Engineer: The target is a type II toxin-antitoxin system RelE/ParE family toxin from Bacteroidota.

Target sequence: MVEVIWTKKALGQLERAVKYIQDEQGTSYAKIVLNKILDSTELLENHPNIGTIEPLLKHKKSEYRFLVVWSYKIIYRMTKSKVVISRVFHTSRDPKKLKGI

Starting nanobody sequence: QVQLVESGGGMVQPGGSLRLSCAASGFTLKWGYMAWVRRAPGKGPEWVSTIELVISFTYYADSVKGRFTISRDNAKNTLYLQMNSLKPEDTALYYCARGRGSDSWYNVGGMDYWGQGTQVTVSS

The two are predicted to dock like this:
């Protein structure tokens, strides 16, 4: 079991995405989407390798992987004891949101 | 080392109010779920309320909806439960707990940290 942590940037992206959904589609749907994203990232505690290796970040020191949860891509990297959620963005923004990672 | 410490319990008359606090240490209240759970004498644990920590969506058991308000203060790393219009059936030992999955916060077995509890007694 590994610890899952979130960067400040990833939490900010998640917050903005969920607030956008809330404004466009209502609070009930926003809660569903948020809960699904959090549930999916929680699975990484026991299954850190279930995400797909991110080919555009193969050159990085850390191994980067991603999950897709409905229309959202969640980028994470792996260390010995932790999974670090690094980015959360709508799939239409790929690969623009990989800048600076 | 993760710790949760509840406080603010006490004896109060029916119709009264109390505010419970849960001080967290060893982690920050930035993501996931925090919950209040209570255990009345001779009964199993009963989920009371949950707050989701990114947006602050809140959830309440039907028995407390409209009377209790869950909140948090990230600067103090503290969870709160404001309890108004208290009834004798609210008498219980109140715990705060951390959950990280949406199904775990109303299923007591899915929570990964617990406080020691604070006693609330509502009686004449």
């Amino acid at each position: 079991m590994v610890e899952v942590i979130w960067t400040k940037k990833a939490l900010g992206q998640l917050e903005r995405a969920v607030k956008y959904i809330q404004d466009e589609q209502g609070t009930s749907y926003a809660k569903i989407v948020l809960n699904k994203i959090l549930d999916s990232t929680e699975l990484l505690e026991n299954h850190p390798n279930i995400g797909t290796i991110e080919p555009l970040l193969k050159h990085k020191k850390s191994e980067y992987r991603f999950l897709v949860v409905w229309s959202y891509k969640i980028i994470y990297r792996m260390t010995k004891s932790k999974v670090v959620i690094s980015r959360v963005f709508h799939t239409s923004r790929d690969p623009k949101k990989l800048k600076g990672i | 080392q993760v710790q949760l410490v509840e406080s603010g319990g006490g004896m109060v008359q029916p119709g009264g109010s109390l505010r419970l606090s849960c001080a967290a240490s060893g982690f920050t209240l930035k993501w996931g779920y925090m919950a209040w759970v209570r255990r009345a004498p001779g009964k199993g644990p009963e989920w009371v309320s949950t707050i989701e920590l990114v947006i602050s969506f809140t959830y309440y058991a039907d028995s407390v909806k409209g009377r209790f308000t869950i909140s948090r203060d990230n600067a103090k790393n503290t969870l709160y439960l404001q309890m108004n219009s208290l009834k004798p059936e609210d008498t219980a030992l109140y715990y705060c707990a951390r959950g990280r999955g949406s199904d775990s916060w109303y299923n007591v077995g899915g929570m990964d940290y617990w406080g020691q509890g604070t006693q609330v007694t509502v009686s004449s």

Analyst: All structures and binding outcomes discussed here are computed predictions, not measurements.

Engineer: The first step combines K30S in CDR1 with Y59E in CDR2. The binder's Lys30 rests against target Leu11, and its Tyr59 against target Lys31. How does the pair fare?

Analyst: It comes out ahead in the prediction and becomes the running best. Ser30 only grazes Leu11, while Glu59 forms a salt bridge with Lys31. Binder Trp105 gains a hydrogen bond to target Asn35, and binder Gly101 loses its backbone bond to target Glu42. The charge pairing may help, but neither mutation is isolated.

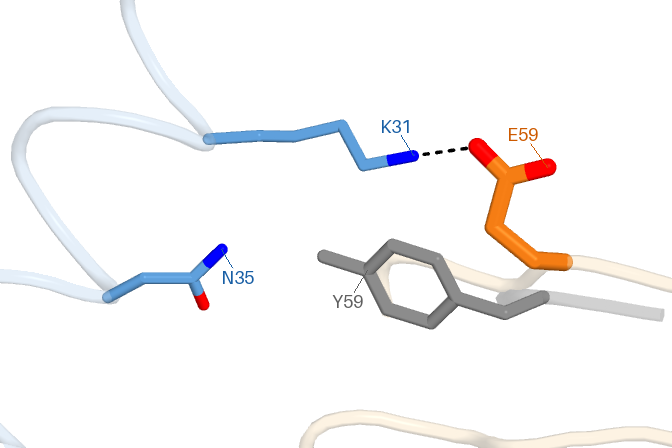
Y59E beside target Lys31 and Asn35, with the old side chain gray, the new one orange and target residues blue. These views use one predicted model apiece and draw its polar contacts as dashes; a bond that most other predictions lack is treated as absent in the text.

Engineer: What about E52V in CDR2, where the glutamate lies against target Leu34?

Analyst: It is predicted to impair binding sharply. The variant has no reliable placement on the target. Valine might seem a natural partner for leucine, so the result suggests that glutamate's reach or polarity matters, though its one contact doesn't explain the loss.

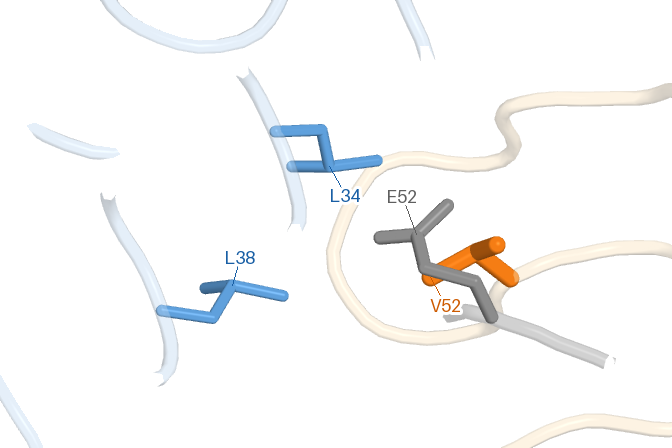
E52V with target Leu34 and Leu38.

Engineer: Also in CDR2, Ile55 touches target Glu15, Val18 and Lys19. What does I55F do?

Analyst: It is predicted to improve binding and is carried forward. Phe55 keeps those partners and reaches target Gln22, which binder Phe57 gives up. The broad ring probably covers this stretch of helix better, lying over the valine and the carbon portions of the polar side chains.

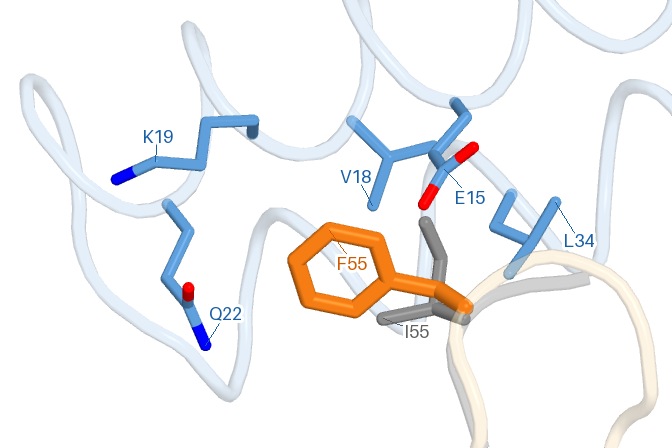
I55F among target Glu15, Val18, Lys19, Gln22 and Leu34.

Engineer: Next is Y33W in CDR1. The tyrosine hydrogen-bonds to target Asn35 and leans on Leu38.

Analyst: That falls far behind in the prediction. Trp33 retains both interactions. Elsewhere, binder Trp31 trades target Leu11 for Glu42, binder Glu52 meets Leu38, and binder Arg100 forms a salt bridge with Glu42. The larger ring may shift CDR1 away from a useful hydrophobic contact, a cost the additions apparently don't repay.

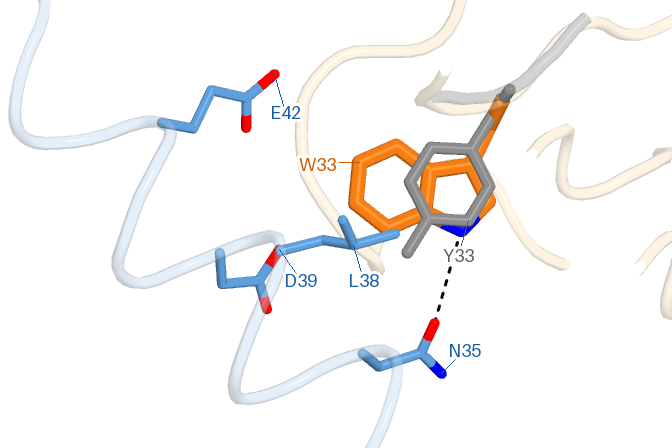
Y33W near target Asn35, Leu38, Asp39 and Glu42.

Engineer: Suppose F55L comes with W105Y in CDR3. Phe55 covers target Glu15, Val18, Lys19 and Gln22, while Trp105 contacts target Lys31 and bonds to Asn35.

Analyst: The pair comes out behind in the prediction. Leu55 holds only Glu15 and Val18, and Tyr105 just brushes Asn35. Both side chains are smaller, so lost coverage is a plausible cause, though this step can't apportion it.

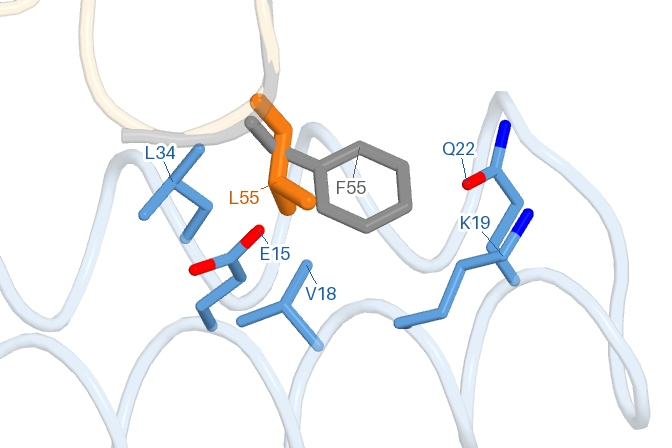
F55L with target Glu15, Val18, Lys19, Gln22 and Leu34.

Engineer: How about W31T and Y33R, both in CDR1? The binder's Trp31 sits against target Trp6 and Leu11, and its Tyr33 engages target Asn35 and Leu38.

Analyst: Together they are predicted to impair binding greatly. Yet those contacts all persist, and Arg33 adds salt bridges to target Asp39 and Glu42. Binder Arg100 and Gly101 also bond to Glu42, and binder Glu52 reaches Leu38, while binder Ser102 leaves Asn35. The contacts don't account for the result. Perhaps threonine buries much less surface than tryptophan, or the salt bridges fail to repay the cost of shedding water.

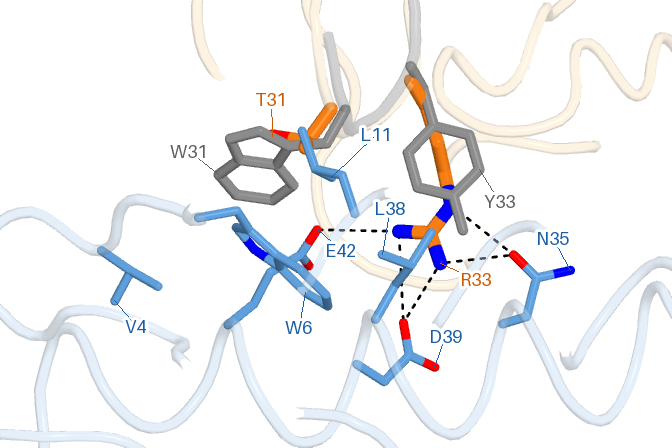
W31T and Y33R near target Trp6, Leu11, Asn35, Leu38, Asp39 and Glu42.

Engineer: Now take F55R with W105Y. That replaces the ring spanning target Glu15 to Gln22 and the tryptophan at target Lys31 and Asn35.

Analyst: The prediction puts this far behind the running best. No dependable bound arrangement emerges. Since the same W105Y does less harm alongside Leu55, arginine looks a poorer fit at 55, possibly because it brings a charge close to target Val18 and Lys19.

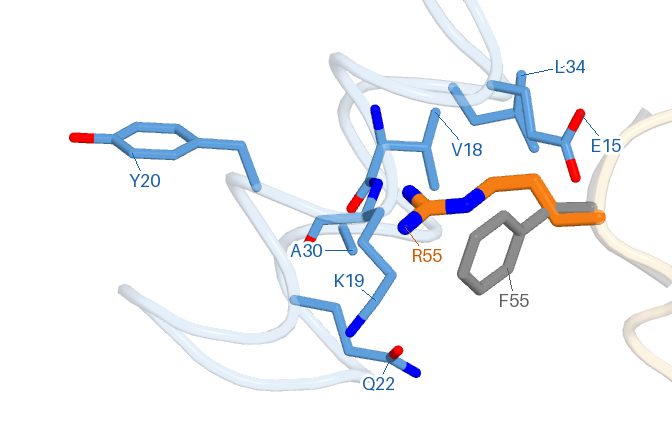
F55R, overlaid on the earlier design's pose, near target Glu15, Val18, Lys19 and Gln22.

Engineer: And W105L alone, changing only the side chain that touches target Lys31 and hydrogen-bonds to Asn35?

Analyst: It is predicted to impair binding, so Trp105 stays. Leu105 makes only glancing contact with Asn35, while binder Glu52 picks up target Leu38. Leucine is smaller and lacks tryptophan's ring NH, and in this background nothing seems to replace the lost interactions.

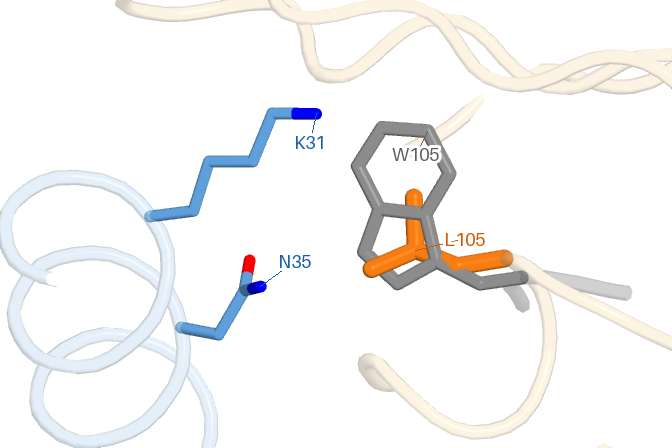
W105L beside target Lys31 and Asn35.

Engineer: The next step pairs S30D with F57L. Ser30 hardly reaches target Leu11, and Phe57, in CDR2, nestles among target Val18, Thr27, Ala30, Lys31 and Leu34.

Analyst: This comes out far behind in the prediction, without a trustworthy pose. Leucine may underfill the largely nonpolar hollow that holds the phenyl ring. Aspartate near Leu11 could also be unfavorable, and the two effects can't be separated.

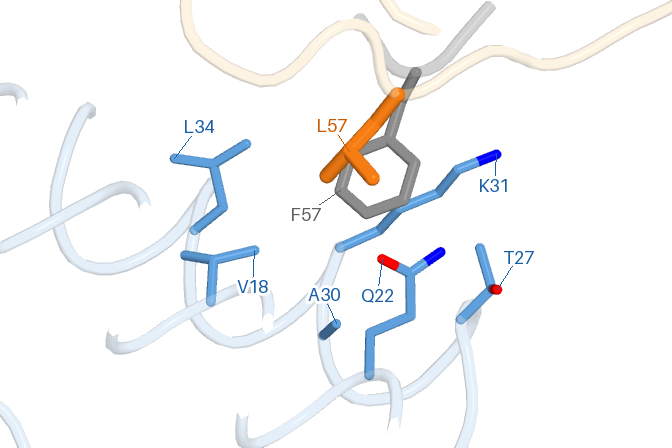
F57L among target Val18, Thr27, Ala30, Lys31 and Leu34.

Engineer: What happens with F55W and R100Q? Phe55 lies along target Glu15, Val18, Lys19 and Gln22. Arg100, in CDR3, touches target Glu42 and forms a salt bridge with Glu45.

Analyst: They are predicted to impair binding severely. The binder's position becomes too uncertain to read contacts from. Tryptophan might be too bulky at 55, and glutamine removes a positive charge facing an acidic patch. Either could be responsible.

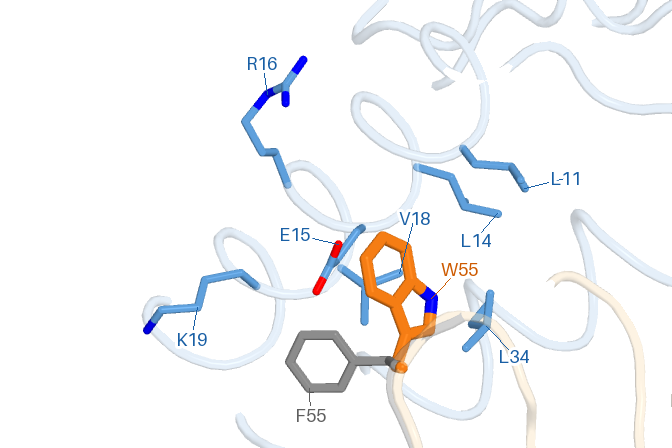
F55W, laid onto the earlier design's pose, near target Leu14, Glu15, Val18 and Lys19.

Engineer: Consider Y33R with F57K. The tyrosine meets target Asn35 and Leu38, and the phenylalanine occupies the hollow between target Val18 and Leu34.

Analyst: That variant lands far behind in the prediction and finds no convincing docking position. Two aromatic rings give way to flexible, charged chains. Burying lysine among nonpolar groups is probably costly, although Y33R may contribute too.

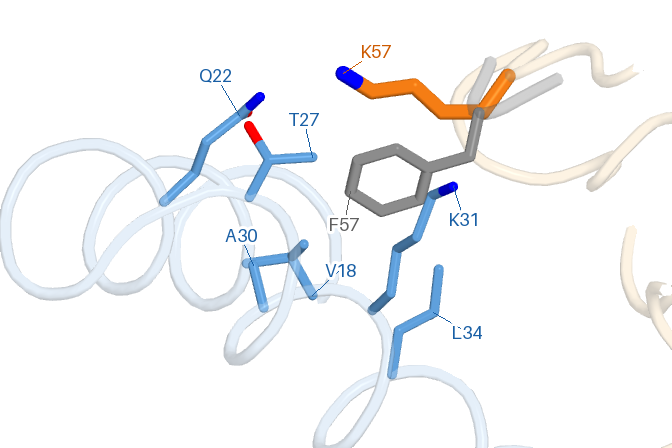
F57K with target Val18, Thr27, Ala30, Lys31 and Leu34.

Engineer: What of E59Y plus S102R? Glu59 pairs with target Lys31. Ser102, in CDR3, touches target Asn35 and hydrogen-bonds to Asp39 through both backbone and side chain.

Analyst: The combination is predicted to impair binding heavily, and the complex has no well-defined geometry. Arginine could in principle pair with aspartate, but it may not fit where little serine makes close hydrogen bonds. That remains an inference, because position 59 changes as well.

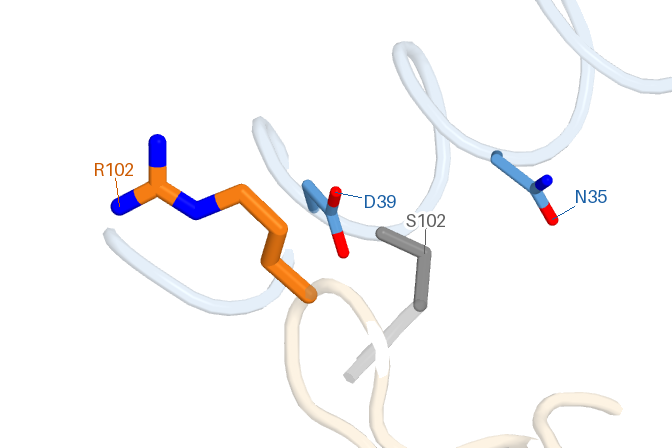
S102R, superimposed on the earlier design's pose, beside target Asn35 and Asp39.

Engineer: How does F55L do by itself, replacing the ring over target Glu15, Val18, Lys19 and Gln22?

Analyst: It comes out far behind in the prediction. Leu55 keeps Glu15 and Val18 and adds target Leu34, but loses Lys19 and Gln22, which supports the idea that phenylalanine's span matters. The drop is larger than when W105Y accompanies it, a difference the contacts leave unexplained.

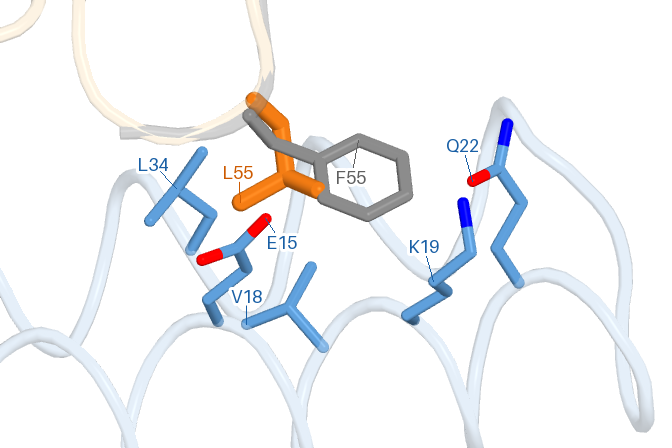
F55L against target Glu15, Val18, Lys19, Gln22 and Leu34.

Engineer: Then W105F, where the tryptophan rests on target Lys31 and bonds to Asn35?

Analyst: The prediction places it behind the running best. Phe105 still meets Lys31, but its ring cannot donate a hydrogen bond to Asn35. That bond seems to be part of what tryptophan offers here.

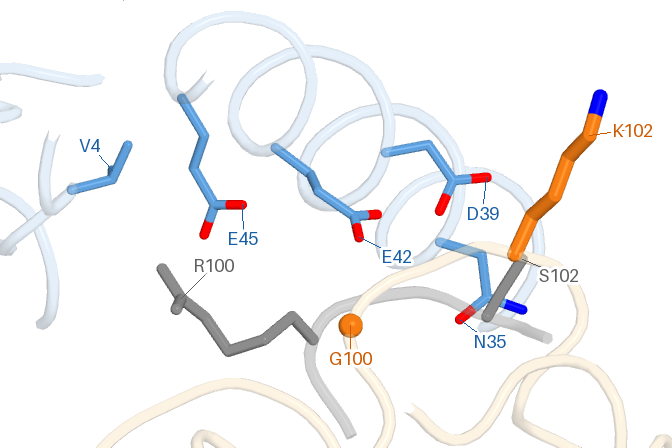
W105F next to target Lys31 and Asn35.

Engineer: Another step joins F55L to W105G, altering the ring along target Glu15 to Gln22 and the one at target Lys31 and Asn35.

Analyst: This is predicted to impair binding. Leu55 touches just Glu15 and Val18, and Gly105 has no lasting contact with the target. Lost surface is the likely reason, yet the pair again suffers less than F55L alone, so these effects don't simply add.

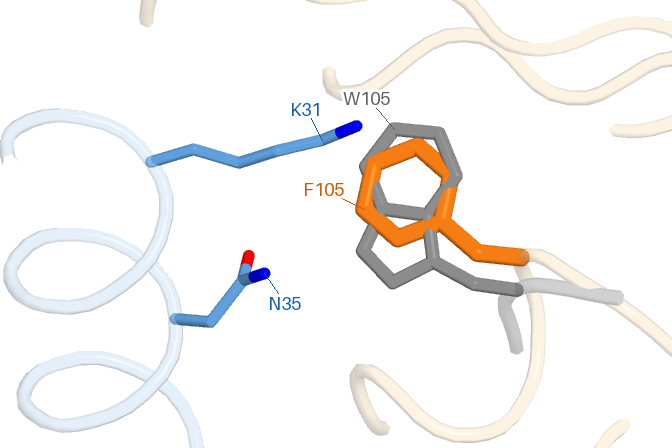
W105F from the preceding step, for comparison, with target Lys31 and Asn35.



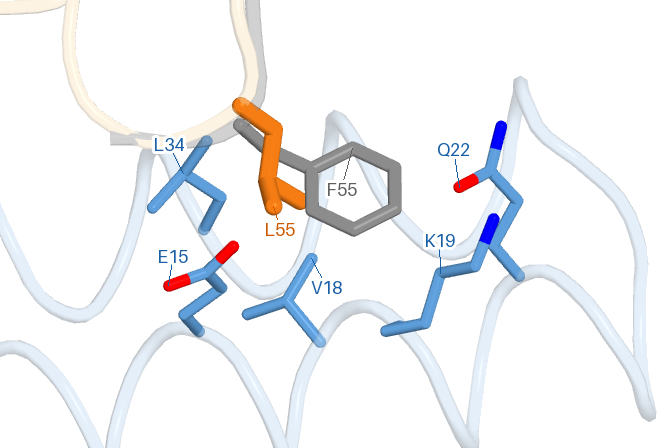
F55L near target Glu15, Val18, Lys19, Gln22 and Leu34.

Engineer: What about E59Y with W105L? Glu59 has the salt bridge to target Lys31, while Trp105 touches that lysine and bonds to target Asn35.

Analyst: The pair comes out ahead in the prediction, and both mutations enter the running best. Tyr59 lies against Lys31 and hydrogen-bonds to Asn35. Leu105 only skims Asn35, and binder Tyr33 gains close contact with it. Since W105L alone falls behind, E59Y makes the difference in this background. Tyrosine seems to take over tryptophan's duties, perhaps using room that leucine leaves.

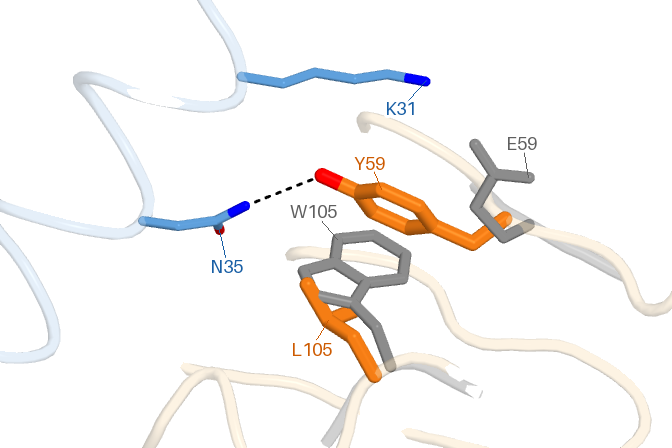
E59Y and W105L with target Lys31 and Asn35.

Engineer: From there, take W31Y and F55L. Trp31 contacts target Trp6 and Leu11, and Phe55 still covers target Glu15, Val18, Lys19 and Gln22.

Analyst: They are predicted to impair binding by a wide margin. Tyr31 keeps Trp6 and bonds to the backbone of target Val4, but loses Leu11. Leu55 gains target Leu34 and cedes Gln22 to binder Phe57, while binder Arg100 gains salt bridges to target Glu42 and Glu45. F55L could explain the drop by itself, so the effect of W31Y is unclear.

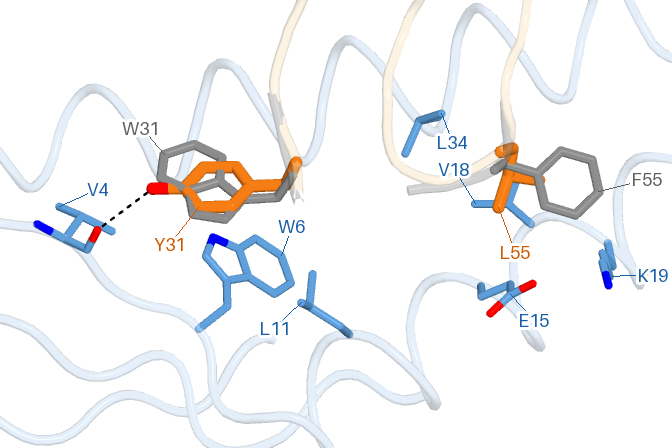
W31Y and F55L near target Val4, Trp6, Leu11, Glu15, Val18 and Lys19.

Engineer: And W31I with Y59Q? The tryptophan lies on target Trp6 and Leu11, and the tyrosine engages target Lys31 and Asn35.

Analyst: That comes out far behind in the prediction. Ile31 keeps both partners and adds target Leu38, but Gln59 scarcely reaches Lys31 and has no bond to Asn35. Binder Tyr33 also loses its snug fit against Asn35, while binder Arg100 and Gly101 gain bonds to target Glu45 and Glu42, respectively. A looser hold around Asn35 may be the cause, or the loss of the large ring at 31.

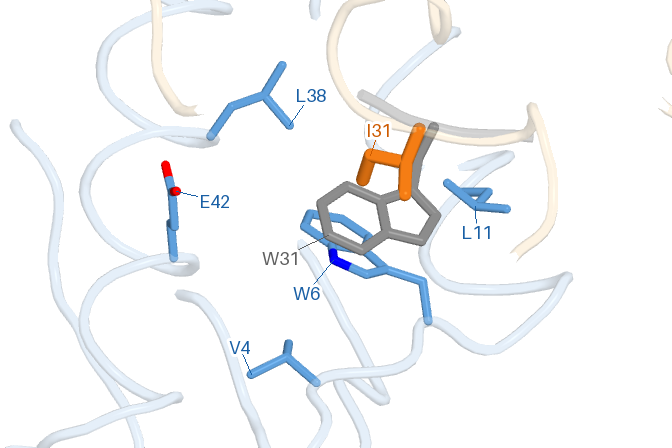
W31I among target Val4, Trp6, Leu11, Leu38 and Glu42.

Engineer: Which design ranks highest overall?

Analyst: The one from the E59Y and W105L step, which comes out far ahead of the start in the prediction and has a confidently modelled interface. It differs from the start by K30S, I55F and W105L, with position 59 back at tyrosine.

Its sequence: QVQLVESGGGMVQPGGSLRLSCAASGFTLSWGYMAWVRRAPGKGPEWVSTIELVFSFTYYADSVKGRFTISRDNAKNTLYLQMNSLKPEDTALYYCARGRGSDSLYNVGGMDYWGQGTQVTVSS

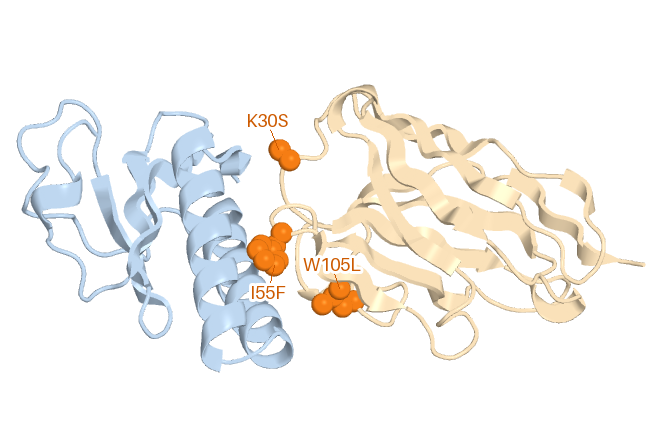
The whole final complex, with the target pale blue, the binder pale orange and the side chains that differ from the start as orange spheres.

Engineer: So what does this target want from a binder?

Analyst: The predictions favor aromatic side chains spread across its helices. The clearest cases are binder Phe55, spanning target Glu15 to Gln22, and binder Tyr33, at target Asn35 and Leu38. Binder Glu52, beside target Leu34, is also strongly preferred to valine. Target Lys31 and Asn35 appear to want a ring that can hydrogen-bond, supplied by binder Trp105 or, in the best design, by Tyr59 with leucine at 105.

Paired mutations give less direct support for binder Trp31 on target Trp6 and Leu11, Phe57 in the hollow by target Val18 and Leu34, a small Ser102 bonding to target Asp39, and Arg100 by target Glu42.

The predictions disfavor leucine at 55, tryptophan at 33, and the variants that put positive charges at 33, 55, 57 or 102. Extra salt bridges do not rescue designs whose aromatic contacts are disturbed, and positions that share target partners, such as 59 and 105, are best judged together.